# Interface edits in a minibinder against a GCN5-related N-acetyltransferase

The starting design is a 75-residue minibinder modelled against a bacterial GCN5-related N-acetyltransferase.

Starting design: SPVTTVNLTARDEDGRRVLVRLLPIDLRALYASGDEAAIRRYRALLLDLIEEAEREAASSDDDDDDEDYPFIRYQ

Target: MELARKFATSFEVERKAFANSFANLLSAGDAHLSVAELENKTVGYVLGFDHFTFFANGRVAWVEEIMVLEDFRRQGIGKLLMEDFEQWASLRGSKLIALATRRASSFYQALGYDESAVYFRKRL

Co-folded model of the target and the binder:
């Protein structure tokens, strides 16, 4: 139950909050967004950010969200979305790309990502 | 243009060739353009997609562990 469990552990989308978040993503200048279409249907997206750090001596790019609809998985769409994000991060001069995931570590390892650190969260 | 389209080829589970279109959205250029119709269009596309994904999650009763696929929407 990967999709249902992921969405069950996140905030449900609210239309007003979504419009506000989208507006802020547009104006912030540090976000990358790509959508994937298959036969005129939007089936996935990737959203991430970059920011300067001291530890990397430069920018780090962070994948915040990536999603492909269940019926459209295992067709290479996730890889295409990640490659698009990596191209953006490279053009921005980022030193590394980071993400946190509860699963799919073999997918990211096949793309050259290494397991690095434990991710913690706390609801406020 | 703040939006470009990249056409790529993928294969479905039957090995059939399918066309995948990536729409990298230059958010900075889109914001600077002031093109409210384009902004509304991409906002709607993304919102509709997310709502569909939530409907899939709400209707799914599978404990299938697909660890080989990326899914990071839990924050």
């Amino acid at each position: 139950m990967e999709l249902a469990r992921k969405f069950a552990t996140s905030f449900e989308v609210e239309r007003k909050a979504f419009a506000n978040s989208f507006a802020n993503l547009l104006s912030a200048g540090d976000a990358h967004l790509s959508v994937a279409e298959l036969e005129n249907k939007t089936v996935g997206y990737v959203l991430g950010f970059d920011h300067f750090t001291f530890f990397a001596n430069g920018r780090v790019a962070w994948v915040e969200e990536i999603m492909v609809l269940e019926d459209f998985r295992r067709q290479g769409i996730g890889k295409l979305l990640m490659e698009d994000f990596e191209q953006w991060a490279s053009l921005r001069g980022s030193k590394l790309i980071a993400l946190a995931t509860r699963r799919a570590s073999s997918f990211y390892q096949a793309l050259g990502y290494d397991e690095s650190a434990v991710y913690f969260r706390k609801r406020l | 243009s703040p939006v470009t389209t990249v056409n790529l080829t993928a294969r479905d589970e039957d090995g059939r060739r399918v066309l995948v279109r990536l729409l990298p959205i230059d958010l900075r250029a889109l914001y600077a353009s002031g093109d409210e119709a384009a902004i509304r269009r991409y906002r709607a596309l993304l919102l509709d997609l997310i709502e569909e994904a939530e409907r899939e999650a709400a209707s799914s009763d599978d404990d299938d562990d697909d660890e080989d696929y990326p899914f990071i929407r839990y924050q």

The binder's second strand pairs with a target strand through backbone hydrogen bonds to target L33, V35 and E37. Its first helix covers target L26, while its second runs across target F18, F22 and Y45 toward M67 and L69. An acidic tail reaches target I66, R74 and F107.

Structures are computed rather than measured, as is each verdict on whether an edit strengthens, weakens or maintains binding. Each variant is built from and compared with the baseline, the best design so far. Edits always name binder residues.

## The helices and the tail

The variant with L49->D, E52->V and E67->D ranks far lower than the starting design. Binder L49 originally nestles against target V43, Y45, M67 and L69, and binder E52 forms a salt bridge with target K41. The variant cannot be placed reliably, so its contacts are unknown. Putting a carboxylate in a hydrophobic site while removing a salt bridge is a plausible cause.

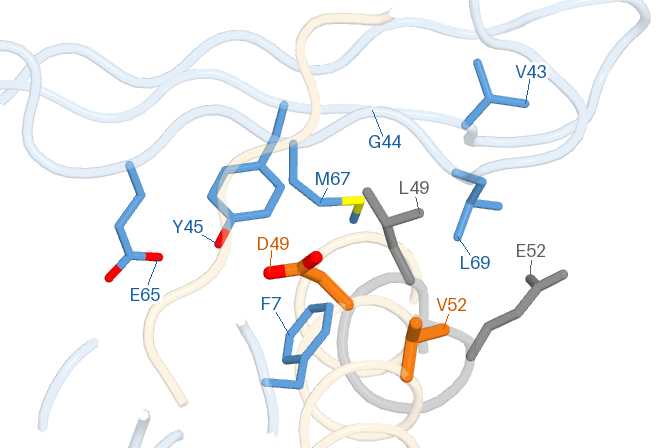
L49->D and E52->V are overlaid on the earlier pose near target V43, Y45, M67 and L69, with old side chains gray, new ones orange and target residues blue. Throughout, dashed lines are the polar contacts of just the one model drawn; a bond that most other predictions lack is treated as absent in the text.

Together, L47->A and F71->G are predicted to boost binding, and both enter the baseline. Alanine keeps the leucine's contacts with target R15 and F18, while glycine gives up the ring's packing against target M67. Salt bridges appear from binder E13 to target R74 and from binder D48 to target R15. The smaller residues may let the binder settle differently, though their effects cannot be separated.

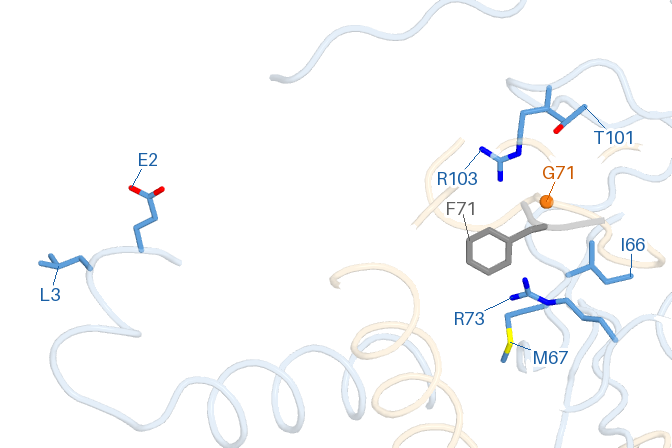
F71->G is shown with target I66, M67 and T101.

Combining L30->I, I39->G and D66->G underperforms in silico. Binder position 30 still meets target L26, and position 66 remains peripheral. Glycine at 39, however, loses the isoleucine's packing against target F22 and L26, and may also destabilize the helix. The bridge from binder E13 to target R74 disappears too.

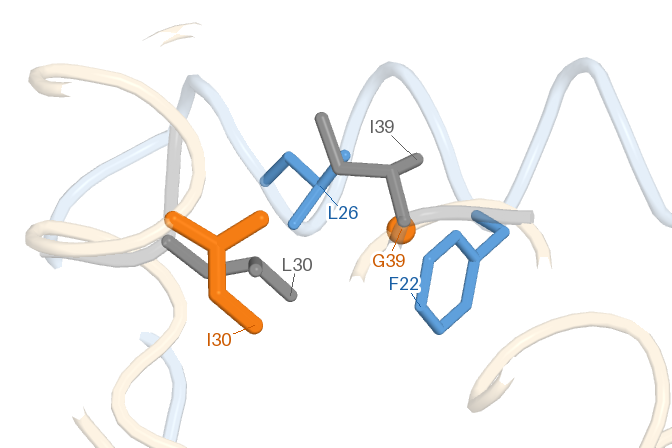
I39->G and L30->I are shown beside target F22 and L26.

The pair L27->Q and Q75->L is predicted to be very harmful. In the first helix, binder L27 lies against target L26, A31 and L33. Glutamine retains the L26 contact and hydrogen-bonds to the A31 backbone, but loses L33, suggesting a poor match to this nonpolar patch. At the tail's tip, leucine trades hydrogen bonds with target E64 and R121 for packing around target T101, which could also contribute.

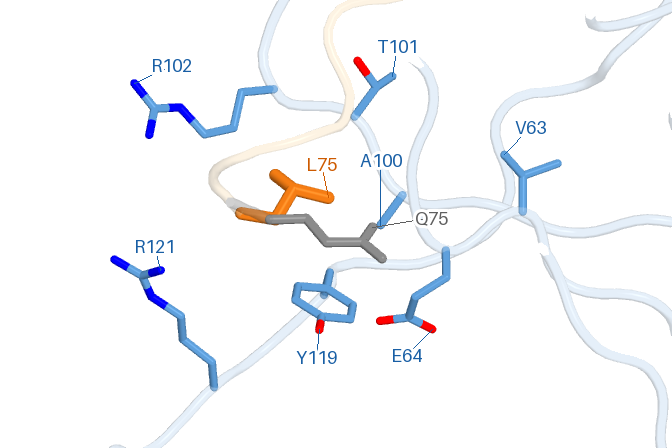
Q75->L is shown with target E64, A100, T101, R102 and R121.

## The strands and the surfaces on either side

With L22->H and D65->L, the design ranks worse. Binder L22, on the second strand, rests against target A36, L80 and D84. Histidine keeps D84 and hydrogen-bonds to target S34, probably a poor exchange for the hydrophobic contacts. The tail's new leucine reaches target R103, where aspartate had no stable partner.

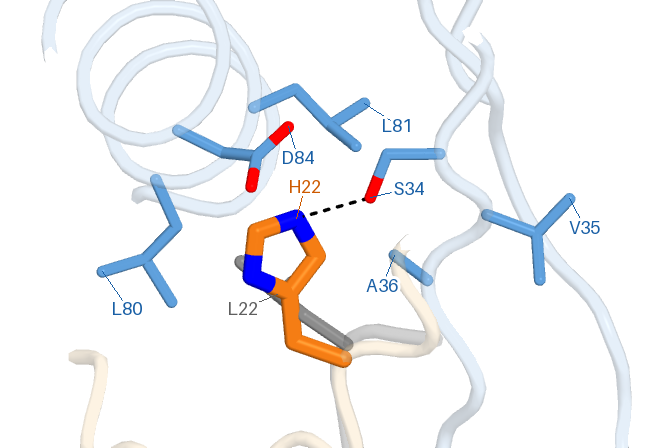
L22->H is shown among target S34, A36, L80 and D84.

The edits L8->I and R43->H are predicted to diminish binding. On the first strand, isoleucine only grazes target L80, which leucine packed against. Histidine preserves the arginine's contacts with target F18, A19 and F22, although binder E51 loses touch with target F11. A looser fit at target L80 is one possible explanation.

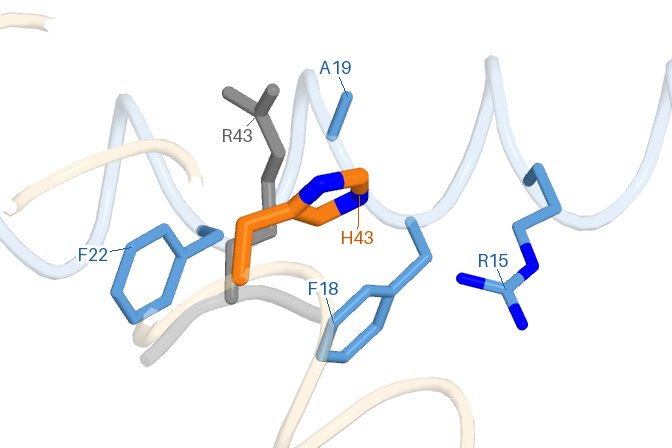
R43->H is shown with target F18, A19 and F22.

A variant carrying I25->V and P70->I ranks lower. Valine maintains both strand pairing and packing with target L33. In the tail, isoleucine stays against target I66 but shifts toward M67 and V68, losing the proline's contact with target F107 and its backbone hydrogen bond to target Y108. Proline's rigid ring may help position this segment.

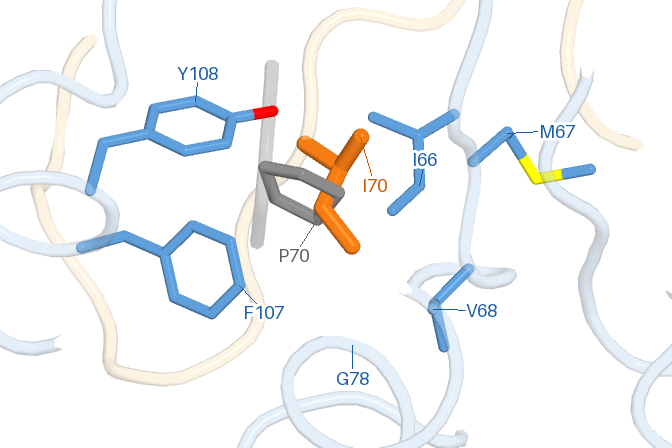
P70->I is shown with target I66, M67, V68, F107 and Y108.

The combination of L8->P, E56->Q and P70->E underperforms in silico. Proline still touches target L80, but generally suits strands poorly. Glutamine keeps the hydrogen bond to the backbone of target E70 while removing a like-charge pairing. Glutamate at binder position 70 leaves target I66 and F107 for T101 and R102, and binder E13 loses its bridge to target R74. These disruptions may outweigh any electrostatic relief.

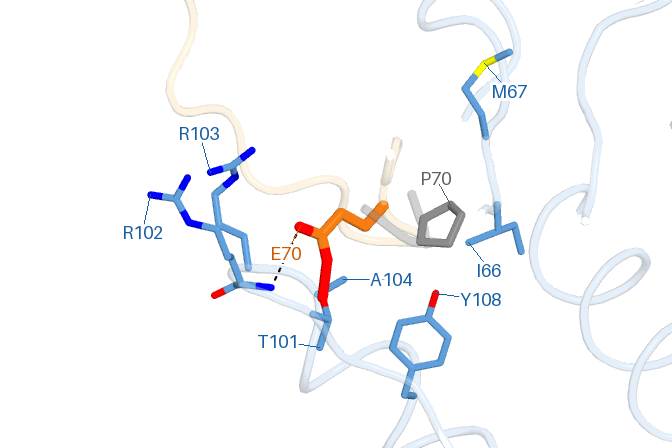
P70->E is shown with target I66, T101, R102 and Y108.

## The edges of the helices and strands

The variant with L19->E and Y31->L outperforms the baseline in silico and replaces it. Binder position 19 only skims target E37 and L38 before and after, and leucine at 31 covers target L26 and S27 as tyrosine did. The contacts do not explain the gain.

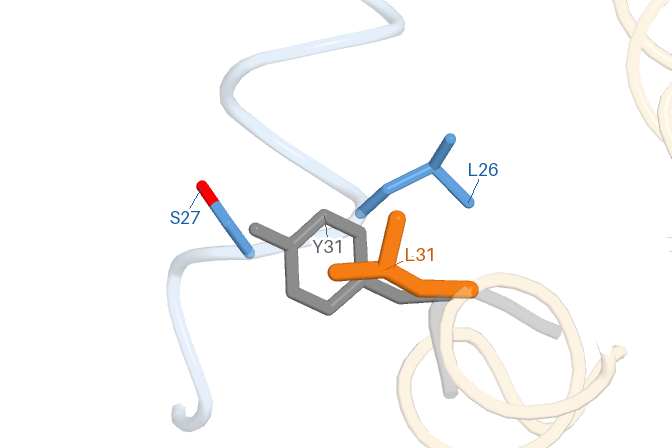
Y31->L is shown beside target L26 and S27.

Introducing L45->R and G71->T is predicted to be harmful. In the second helix, arginine exchanges packing against target T42 for a salt bridge with target E37. Threonine restores a tail contact with target M67, but binder E13 again loses target R74. The new contacts may come at the expense of the binder's fit elsewhere.

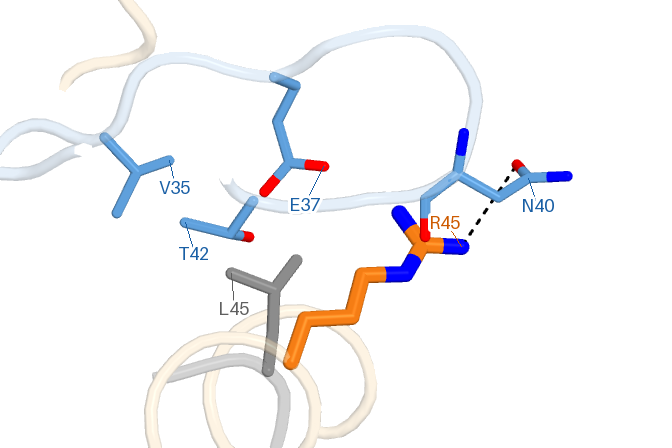
L45->R is shown with target V35, E37 and T42.

With D12->S and Y74->T, the design ranks higher and becomes the baseline. Serine retains the first strand's contact with target Q75, and nearby binder A10 gains packing against target L80. Threonine has no stable partner, whereas tyrosine brushed target T101 and R102. A closer fit of the first strand may account for the gain, but neither edit is isolated.

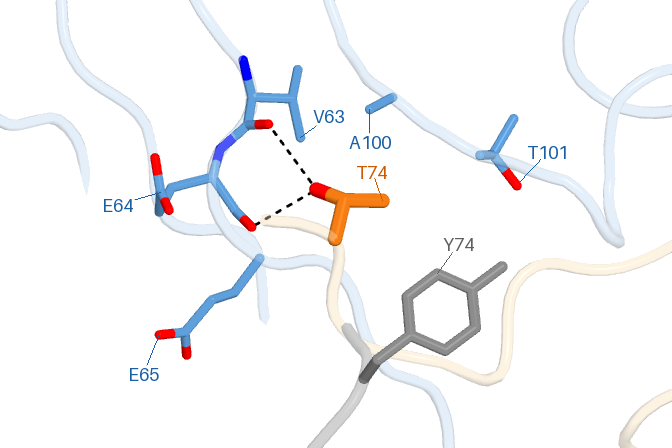
Y74->T is shown near target E64, A100 and T101, with the old binder overlaid on the new pose.

## The tail

The pair D64->E and Y69->E is predicted to be harmless but brings no gain, so the baseline stands. Binder position 64 loses target R103. Glutamate at 69 keeps the tyrosine's contact with target R73 and adds hydrogen bonds to the backbone of target R74 and G78. The loss and gain may cancel.

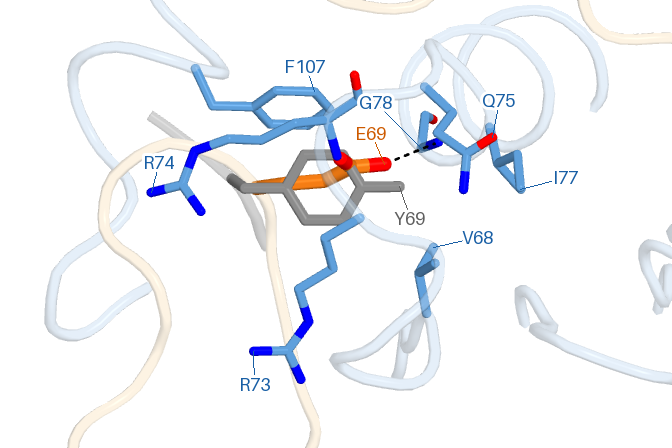
Y69->E is shown with target R73, R74 and G78.

When Y69->E is paired with Q75->H instead, the variant ranks about level with the baseline and is not retained. Glutamate makes the same hydrogen bonds, and histidine bonds to the backbone of target E64, where glutamine only brushed target R121. Binder I39 loses target F22. Extra polar contacts in the tail seem to bring little net benefit.

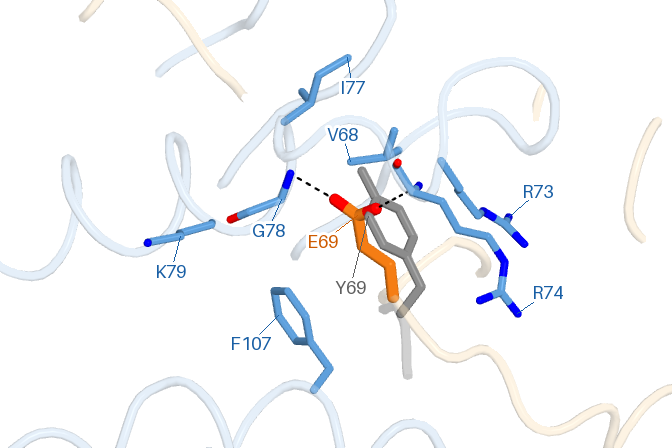
Y69->E is shown with target R73, R74, G78 and F107.

Together, D64->E, I72->T and Q75->H leave predicted binding essentially unchanged and are not carried forward. Binder position 64 again loses target R103, position 72 remains in only light contact with target I66, and histidine forms a backbone hydrogen bond with target R121. These tail positions appear tolerant.

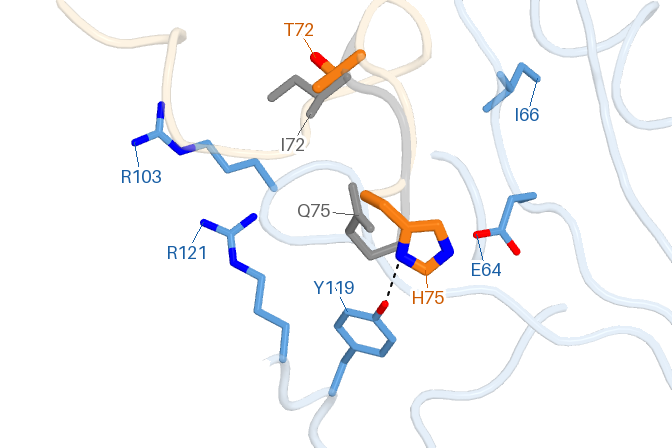
I72->T and Q75->H are shown with target E64, I66 and R121.

## The helical faces and their neighbors

The variant with E51->D and R73->M ranks about the same, leaving the baseline in place. The shorter aspartate keeps the salt bridge to target R15 but loses target F11. Methionine replaces a loosely engaged arginine, pairs with the backbone of target I66 and rests against target M67, possibly offsetting that loss.

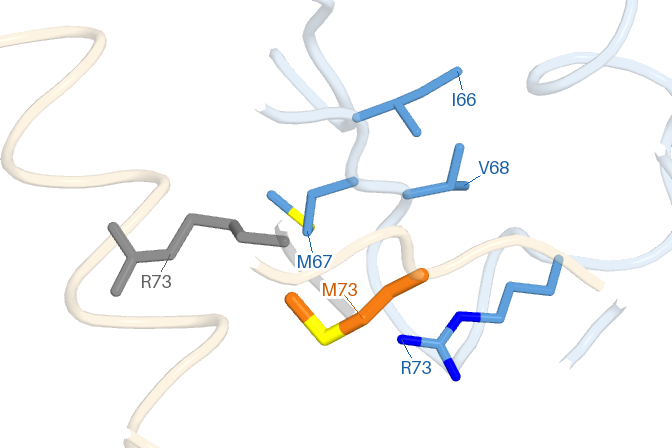
R73->M is shown with target I66 and M67, with the old binder overlaid on the new pose.

The edits L46->I and T74->E are predicted to be neutral and are not kept. Binder L46 contacts target F18, F22, L33, V35 and Y45, whereas isoleucine retains only F18. The new glutamate merely grazes target R103. The contacts do not explain why so much lost packing is tolerated.

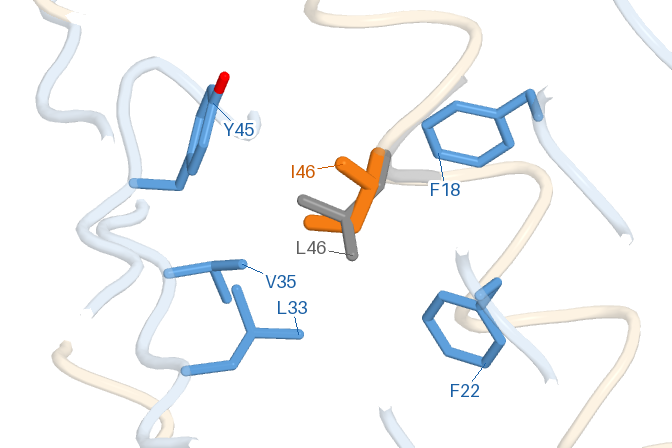
L46->I is shown among target F18, F22, L33, V35 and Y45.

Combining P24->K, L31->R and D65->E is predicted to boost binding, and these edits join the baseline. Lysine replaces a weakly engaged proline in the second strand and forms a salt bridge with target D84. Arginine preserves packing against target L26 and S27 while adding hydrogen bonds to the S27 side chain and backbone. Binder E65 has no stable partner. The new polar contacts plausibly outweigh lost packing at target L81 and F22, though no single edit can be credited.

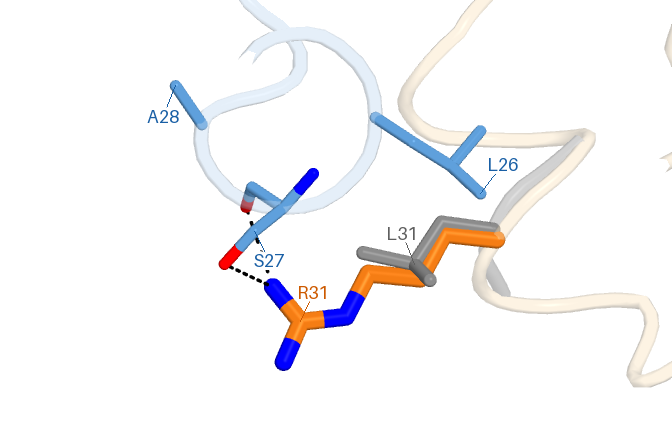
L31->R is shown beside target L26, S27 and A28.

## The whole interface

This last variant is the best overall and ranks far higher than the start. It carries D12->S, L19->E, P24->K, Y31->R (by way of leucine), L47->A, D65->E, F71->G and Y74->T, and its interface is predicted with confidence.

Final design: SPVTTVNLTARSEDGRRVEVRLLKIDLRALRASGDEAAIRRYRALLADLIEEAEREAASSDDDDEDEDYPGIRTQ

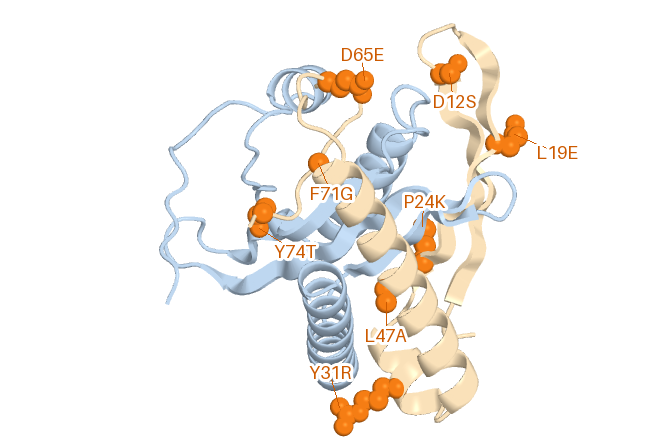
The final complex is shown with the target pale blue, the binder pale orange and side chains that differ from the start as orange spheres.

The predictions favor a binder that pairs its backbone with the target strand from L33 to E37 and surrounds that pairing with hydrophobic side chains. Binder L8 and L22 cover the area around target L80 and A36, binder L27 meets target L33, and binder I39 meets target L26. Binder L49 sits against target Y45 and M67, while binder position 46 accepts leucine or isoleucine. Because edits come in groups, these individual preferences remain inferences.

Around this core, the favored designs place complementary charges: binder E13 against target R74, binder K24 against target D84, binder E52 against target K41, and acids at binder positions 48 and 51 against target R15. Arginine at binder position 31 offers both packing and hydrogen bonding. The tail fares best with proline at 70 and glycine at 71, and tolerates several changes elsewhere. The predictions argue against polar or charged replacements for the core leucines, glycine in place of binder I39, and edits that gain a local contact while losing the bridge to target R74.